# Mutating a helical minibinder against a glycosyltransferase

The target is a glycosyltransferase from Pseudomonadota.

Target sequence: MKWGTLYPAEYVNVLYRACQRHISGEFRFVCLTGESQGLLPGIEVFPIPDIGLEHSHYYDGAWPKIGVFSSDLYGLQGRCLFIDLDTVILDSLDPLFNVPGPLVAINNAPWSSPSLPPRTMSSVFAFDIGSLGHVVDKLKSQRDALVAQHKIEQEYLHHAVDGIAYWPQDWLVSFKYHLRQPLVLDRFLPPKSPPPEAKLVIFHGKPRPIDLVRPPKGNWERFPHYGHGVVDWMSVYWNSGSPI

Starting binder, the first reference: GQEARNRRVVRRDLQLLRAVMRRYRAAGGDGFETIMRYLASDETDSDDPNEEAVANSKALIAKAIRRYRAQGKSMAEIIAKIARVAKELEEYLQ

In silico complex, binder last:
């Protein structure tokens, strides 16, 4: 799903090429967006679903993502893997489709509060298209209360779906928590390379994937973080143009 | 909050960088073995009560020194970099 100017068409195209490498069967790649300029051929484009949101909800909590759960999503059918634009794909996605559950997602708890119960992160998730329409219907009917209560769409999603399953943690790596060097030491050491079992690198906030490929002058993030420059494995990934 | 945690990390690591610089100045040779022995030890010149965090920072500083030596940097060049970073951290803490 793409809106605004923060994530240009290049992000979608990089993900599409990565899916062509990492999905072994037939698949459809869909971009939900109001703007299709610069997207590669083979990317199917549909509008962002209208679920009764205001402009502010697009930029405060990513609420438009709930629209993917619409009971009729442009006639689309089957098992869906939703991928945020700032995700990096390192290995086969096929296993991510095969974990059973009404919603399969990232468990964020080990990254922030490892002693807590599982917590849903919506950067990547899988579900059967059309099976979770109640998530949209509830938001439409109680929008302002649910937005005020949960603040962001992933907190709402966590509470709106019963029986959420989570992928194995060793498939998932956070750039910020696992690959970025600690404060101070990031002046001396480049980020770690992803471990060989990792399938996804998750970005959340700064830096964004593009900052590691075409870095700003100076640092990726605000002081006192000192991470800077090109990350070689990320540059190789981003510039991969070879079809599978 | 987050700023207070950041300042604690900076203070701890500044203390460790200063400890490395002191051992370099006291060493008769290039100081590499003396410094690496310190970084592998339980000795600490930090008042941070988190022993695991101190040990982790010492291990990463040792990794950084080995990386620079593998690039052909002299110990004098490595210590000059450490001193520049230490100065930046001092300014941040003021």
């Amino acid at each position: 799903m793409k809106w605004g100017t923060l994530y240009p068409a290049e992000y979608v195209n990089v993900l599409y090429r990565a899916c062509q490498r990492h999905i072994s069967g037939e698949f459809r790649f869909v971009c939900l967006t109001g703007e299709s300029q610069g997207l590669l051929p083979g990317i199917e484009v549909f509008p962002i679903p209208d679920i009764g949101l205001e402009h502010s909800h697009y930029y405060d909590g990513a609420w438009p993502k709930i629209g993917v759960f619409s009971s009729d999503l442009y006639g689309l059918q089957g098992r869906c893997l939703f991928i945020d634009l700032d995700t990096v794909i390192l290995d086969s996605l096929d296993p991510l489709f095969n974990v059973p559950g009404p919603l399969v997602a990232i468990n964020n708890a080990p990254w922030s509060s490892p002693s807590l119960p599982p917590r849903t992160m919506s950067s990547v998730f899988a579900f059967d298209i059309g099976s979770l329409g109640h998530v949209v219907d509830k938001l439409k009917s109680q929008r302002d209360a649910l937005v005020a209560q949960h603040k962001i769409e992933q907190e709402y999603l966590h509470h709106a779906v019963d029986g959420i399953a989570y992928w194995p943690q060793d498939w998932l790596v956070s750039f910020k928590y696992h690959l970025r060097q600690p404060l101070v030491l990031d002046r001396f050491l480049p980020p770690k390379s992803p471990p060989p079992e990792a399938k996804l690198v998750i970005f959340h906030g700064k830096p964004r994937p593009i900052d590691l490929v075409r870095p700003p002058k100076g640092n990726w993030e605000r002081f006192p973080h000192y991470g800077h420059g090109v990350v070689d494995w990320m540059s190789v990934y981003w510039n991969s143009g070879s079809p599978i | 909050g987050q700023e207070a945690r950041n300042r604690r990390v900076v203070r701890r690591d500044l203390q460790l960088l200063r400890a490395v610089m002191r051992r370099y100045r006291a060493a008769g040779g290039d100081g590499f073995e003396t410094i690496m022995r310190y970084l592998a030890s339980d000795e600490t010149d930090s008042d941070d009560p988190n022993e695991e965090a101190v040990a982790n920072s010492k291990a990463l500083i040792a990794k950084a020194i080995r990386r620079y030596r593998a690039q052909g940097k002299s110990m004098a060049e490595i210590i000059a970099k450490i001193a520049r970073v230490a100065k930046e951290l001092e300014e941040y803490l003021q």

Nothing here was measured in a lab: the structures are computed models, and each effect is called from how a structure prediction model scores the interface.

## N6F

Does N6F make this binder a better binder?

Prediction: No, it's no different. The reference stays as it was.

N6 sits on the binder's helix 1, against L183 and P224 in the target's loops. F6 keeps both neighbors and adds target H225. The larger aromatic ring probably suits this apolar patch about as well as asparagine does, without a net gain.

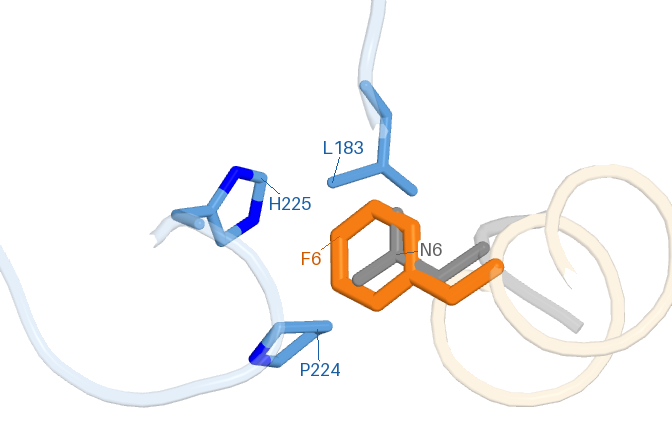
Close-up of N6F, with the old side chain in gray, the new one in orange and target residues L183, P224 and H225 in blue. In every panel, a dashed line is a polar contact in that particular model; some don't hold up in repeat predictions, and the text doesn't count them.

## V85R

Is the V85R variant predicted to bind the target more strongly?

Prediction: No, it appears to bind far more weakly. The reference keeps V85.

V85, on helix 4, rests against R187 and F188 on a target helix. With R85 the model no longer settles on a reliable complex, so any new contacts are unknown. A likely reason is charge: arginine brings a second positive group close to the target's R187.

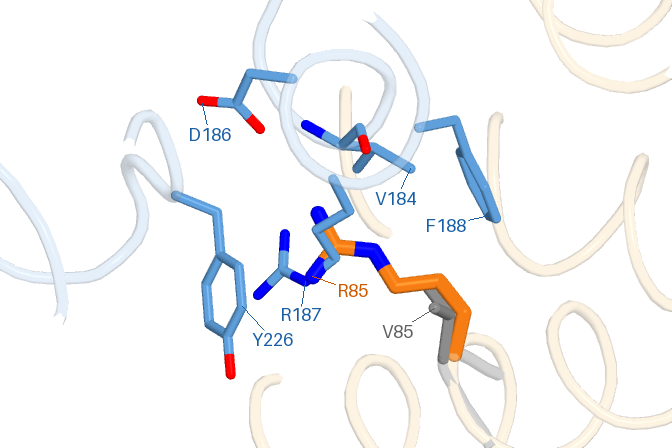
Close-up of V85R, laid onto the earlier design's pose, with target residues V184, D186, R187, F188 and Y226.

## V10A/Y68V/Y92F

We would like to know, if possible, whether the V10A/Y68V/Y92F variant should be considered a downgrade from the reference.

Prediction: Yes, a large downgrade. None of the three mutations is kept.

In the reference, V10 on helix 1 only grazes V184, Y68 on helix 3 covers F188, and Y92 on helix 4 lies against F223 and P224. The model loses confidence in the whole complex. All three side chains shrink, which may cost apolar contact, but the blame can't be divided among them.

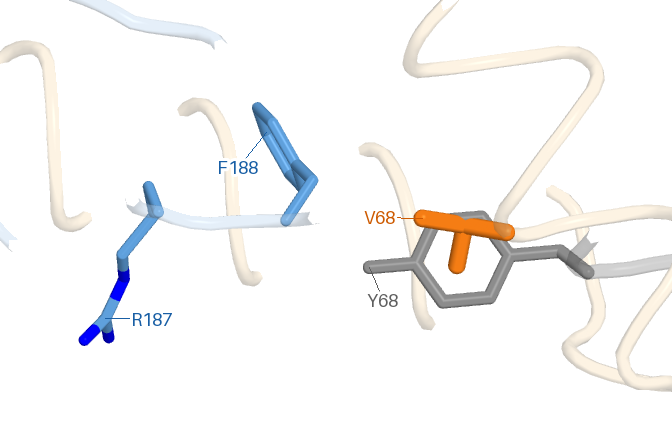
Close-up of Y68V, with target residues R187 and F188.

## A64N

True or false: the A64N variant binds the target less tightly than the reference does.

Prediction: True, it binds much less tightly. A64 stays.

A64, on helix 3, nestles against the target's F188 and L189. Once it becomes N64, the model offers no dependable placement. Asparagine is both bulkier and more polar than alanine, and probably fits poorly beside two apolar side chains.

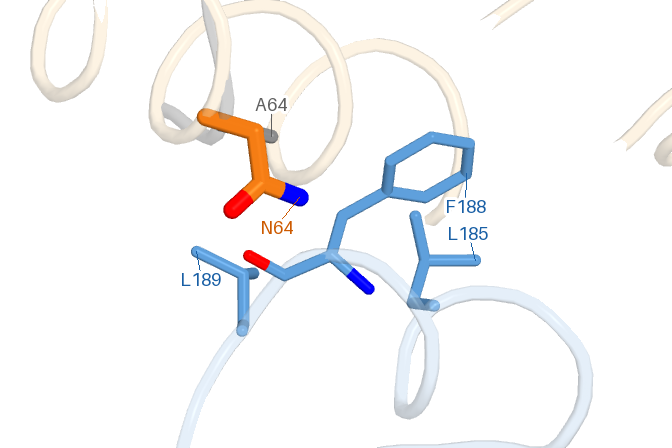
Close-up of A64N, laid onto the earlier design's pose, with target residues L185, F188 and L189.

## L60Y/Y68I/L89F

Say whether L60Y/Y68I/L89F raises binding.

Prediction: It doesn't; it lowers it sharply. The reference is unchanged.

L60 and Y68 are on helix 3, L89 on helix 4. L60 touches P182, L185 and L189; Y68 covers F188; L89 meets V184. The variant's complex can't be modelled with confidence. Two of these sites gain a bulky ring while Y68 loses one, so a change in packing is a plausible cause, though no single mutation can be singled out.

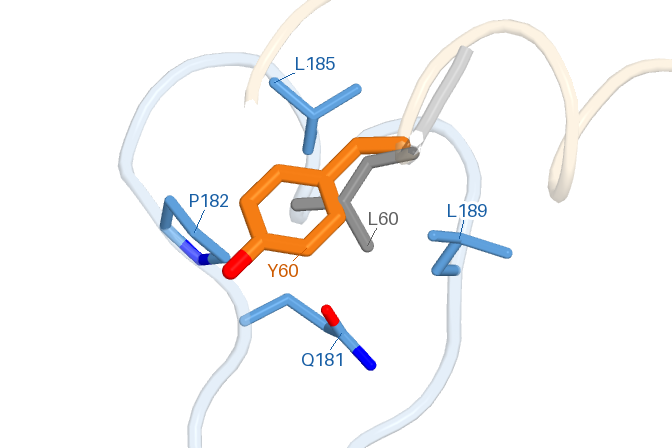
Close-up of L60Y, laid onto the earlier design's pose, with target residues Q181, P182, L185 and L189.

## N6H/I82V/E88L

How is the thermodynamic favourability of binding affected by N6H/I82V/E88L?

Prediction: It goes down, by a wide margin. All three mutations are dropped.

N6 contacts L183 and P224, and I82 on helix 4 packs against F188. E88, also on helix 4, forms a salt bridge with the target's R187. Leucine has no charge to offer that arginine, which may contribute. The variant has no trustworthy pose, and the other two mutations could matter as well.

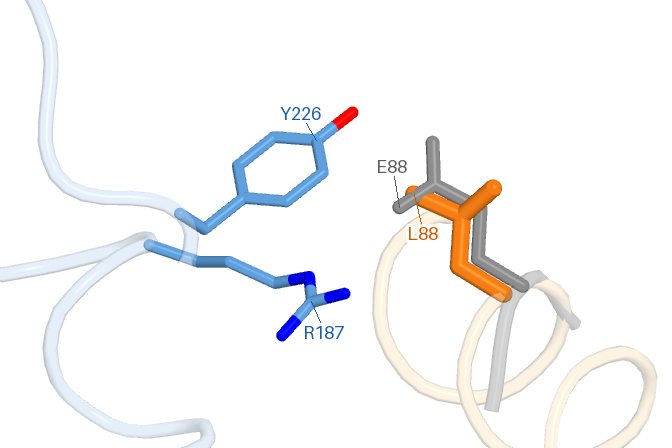
Close-up of E88L, laid onto the earlier design's pose, with target residues R187 and Y226.

## N6D/S57M/I82L

Does N6D/S57M/I82L make this binder a better binder?

Prediction: No, a much worse one. The reference carries on untouched.

N6 lies by L183 and P224, S57 on helix 3 just reaches L185, and I82 rests on F188. The model can't say with confidence where the new side chains go. D6 would put a negative charge beside apolar L183 and P224, a possible drawback, but the three effects can't be separated.

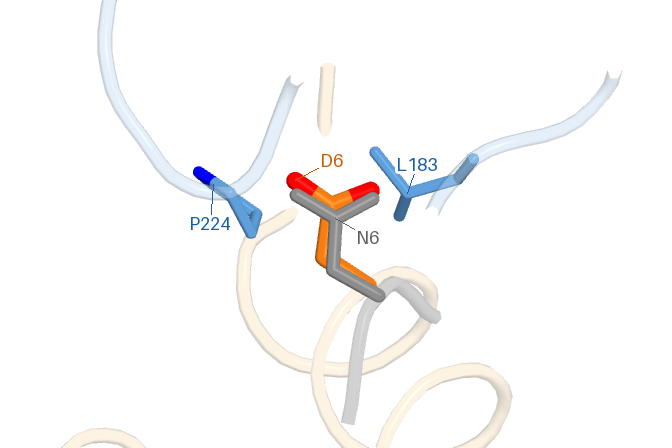
Close-up of N6D, with target residues L183 and P224.

## L89A

Is the L89A variant predicted to bind the target more strongly?

Prediction: No, it appears comparable. The reference keeps L89.

L89 packs against V184. The much smaller A89 only brushes V184 and F223. Elsewhere the binder's V10 now packs on V184, while D13 and I61 (helix 3) reach L185. Those added contacts may make up for the lost bulk.

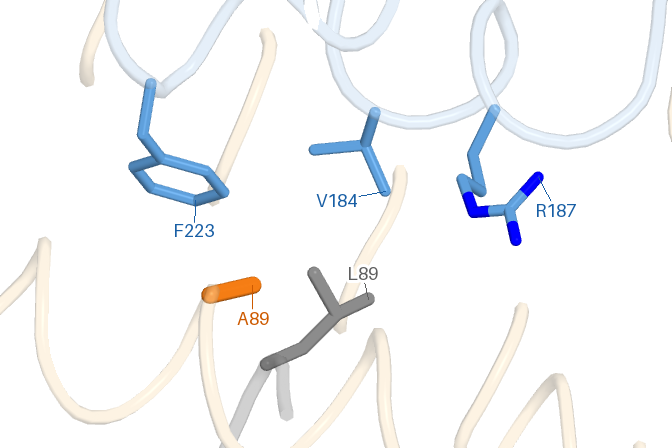
Close-up of L89A, with target residues V184, R187 and F223.

## Q2E

We would like to know, if possible, whether the Q2E variant should be considered a downgrade from the reference.

Prediction: No, essentially a lateral move. Q2 remains in the reference.

Residue 2, near the start of helix 1, has no lasting contact with the target as either glutamine or glutamate. The mutation adds a negative charge, but apparently too far from the interface to matter.

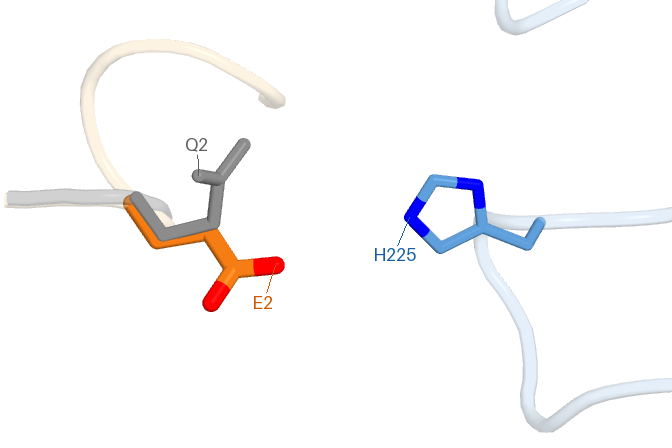
Close-up of Q2E, with target residue H225.

## Y68W/L89M/Y92F

True or false: the Y68W/L89M/Y92F variant binds the target less tightly than the reference does.

Prediction: True, it binds far less tightly. None of these mutations is carried forward.

Y68 covers F188, L89 meets V184, and Y92 lies against F223 and P224. All three replacements are still largely apolar, yet the model finds no convincing complex. The old contacts don't explain so large a drop, nor show which mutation matters most.

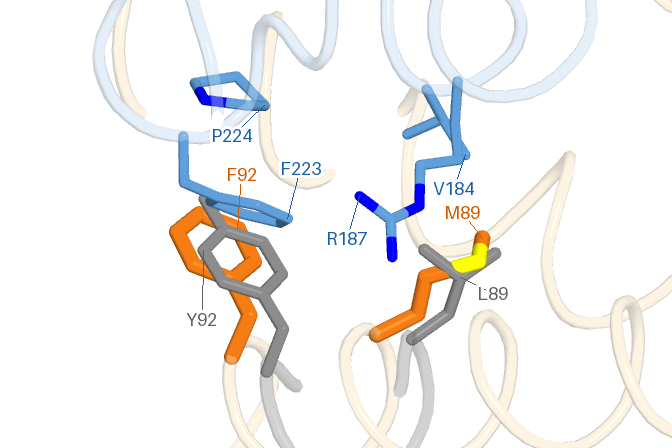
Close-up of Y92F and L89M, with target residues V184, R187, F223 and P224.

## R8K/M36Q/N56H

Say whether R8K/M36Q/N56H raises binding.

Prediction: It does. All three mutations enter the reference.

R8 is on helix 1, M36 on helix 2 and N56 on helix 3, and none of them holds a steady contact with the target. Afterwards, K8 and Q36 still don't, and H56 merely skims P182. The contacts therefore don't account for the gain, and the three can't be ranked.

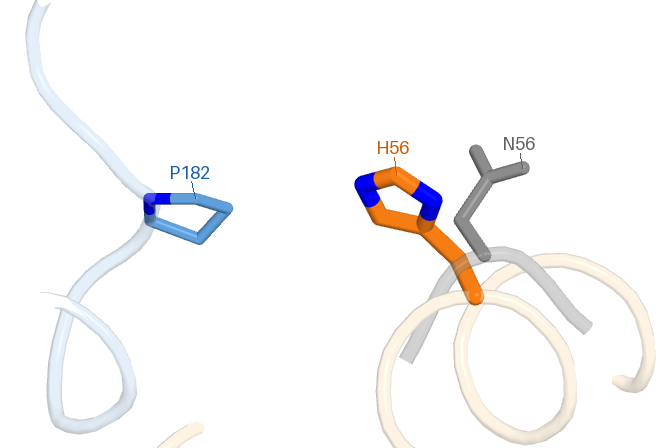
Close-up of N56H, with target residue P182.

## D13N

How is the thermodynamic favourability of binding affected by D13N?

Prediction: It goes up. N13 joins the reference alongside K8, Q36 and H56.

D13, on helix 1, packs against V184. N13 keeps that contact, adds L185, and hydrogen-bonds to the backbone of L183. V10 now packs on V184 and L89 on F223, while N6 lets go of P224. Asparagine is about the same size as aspartate but uncharged, which probably suits this mostly apolar stretch better.

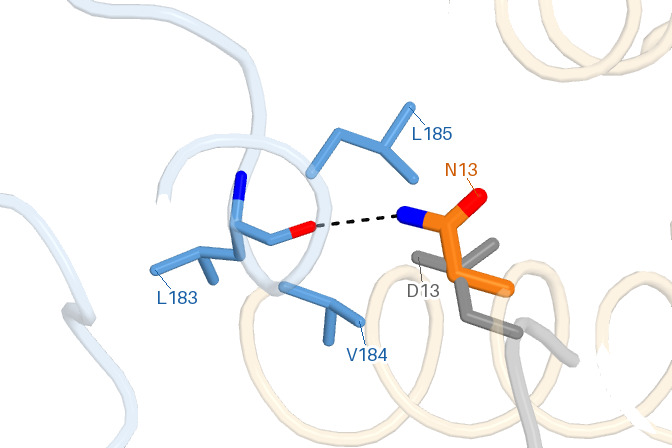
Close-up of D13N, with target residues L183, V184 and L185.

## V10F/K63W/Y68A

Does V10F/K63W/Y68A make this binder a better binder?

Prediction: No, a far worse one. The reference holds.

V10 now packs on V184 and P224, K63 on helix 3 lies along L189, and Y68 covers F188. The model can't place this variant reliably. A68 gives up nearly all of tyrosine's bulk while F10 and W63 add theirs, so poor packing is a reasonable guess, with no way to apportion it.

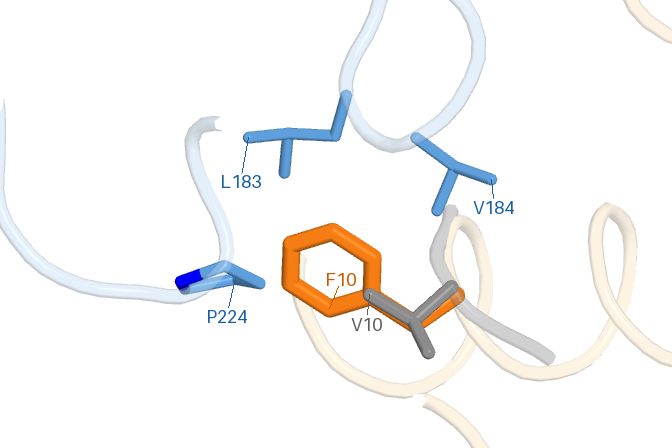
Close-up of V10F, laid onto the earlier design's pose, with target residues L183, V184 and P224.

## N13Y/Y68H/E88D

Is the N13Y/Y68H/E88D variant predicted to bind the target more strongly?

Prediction: No, it appears to bind much more weakly. N13, Y68 and E88 all stay.

N13 holds the L183 backbone and touches V184 and L185, Y68 covers F188, and E88 now hydrogen-bonds to the target's Y226. No reliable pose replaces these. Tyrosine is far larger than asparagine and may crowd position 13, but the other two mutations may share the blame.

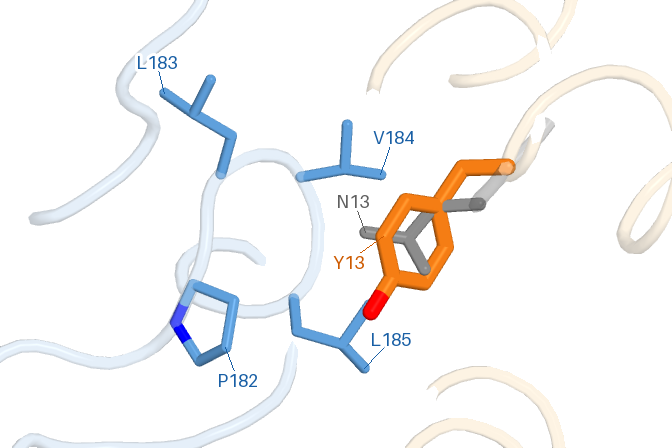
Close-up of N13Y, with target residues P182, L183, V184 and L185.

## Y68W

We would like to know, if possible, whether the Y68W variant should be considered a downgrade from the reference.

Prediction: Yes, a downgrade. The reference keeps Y68.

W68 still packs on F188, so the direct contact survives. The losses come elsewhere: V10 leaves V184, N13 loses its hydrogen bond to the L183 backbone, and I82 leaves F188. The bulkier tryptophan may shift how the helices sit on the target.

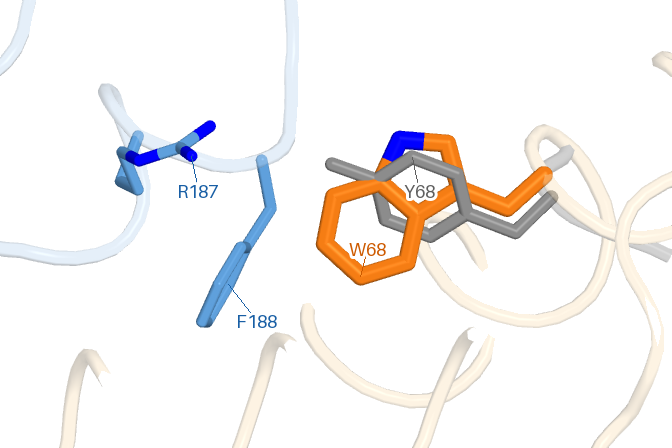
Close-up of Y68W, with target residues R187 and F188.

## The best design

The best design overall is the starting binder plus R8K, M36Q, N56H and D13N. It is predicted to be far better than the start, with a confidently modelled interface.

Final binder: GQEARNRKVVRRNLQLLRAVMRRYRAAGGDGFETIQRYLASDETDSDDPNEEAVAHSKALIAKAIRRYRAQGKSMAEIIAKIARVAKELEEYLQ

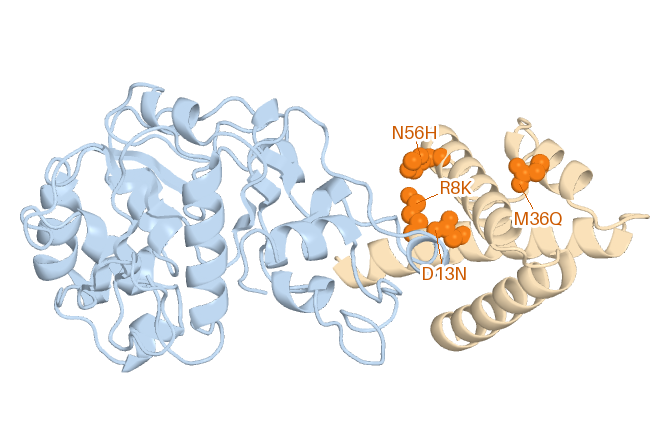
The whole final complex, with the target in pale blue, the binder in pale orange and the side chains that differ from the start as orange spheres.

## What this target wants from a binder

The predictions favor a mostly apolar face built from helices 1, 3 and 4. The target's F188 is its center, met by L17, A64, Y68, I82 and V85. Position 64 should stay small and apolar, since A64N alone is costly. Position 85 should avoid a positive charge, because R187 is close by.

At position 68, keep tyrosine. Tryptophan alone is worse, and every variant with another residue there fails, though always alongside other mutations.

On helix 1, position 13 favors a compact, neutral, polar side chain that can reach the L183 backbone. Position 6 tolerates phenylalanine; histidine and aspartate appear only in failed combinations. On helix 4, position 89 tolerates alanine, so its leucine seems helpful rather than essential.

Other advice is more tentative. Keeping L60, I82 and Y92 apolar or aromatic, and E88 acidic near R187 and Y226, fits the modelled contacts, but these positions changed only in combinations. Even conservative swaps there came with large predicted losses, so they are best tested one at a time. Finally, the gain from R8K/M36Q/N56H is a reminder that mutations with little or no target contact can still shift a prediction, for reasons the contacts don't reveal.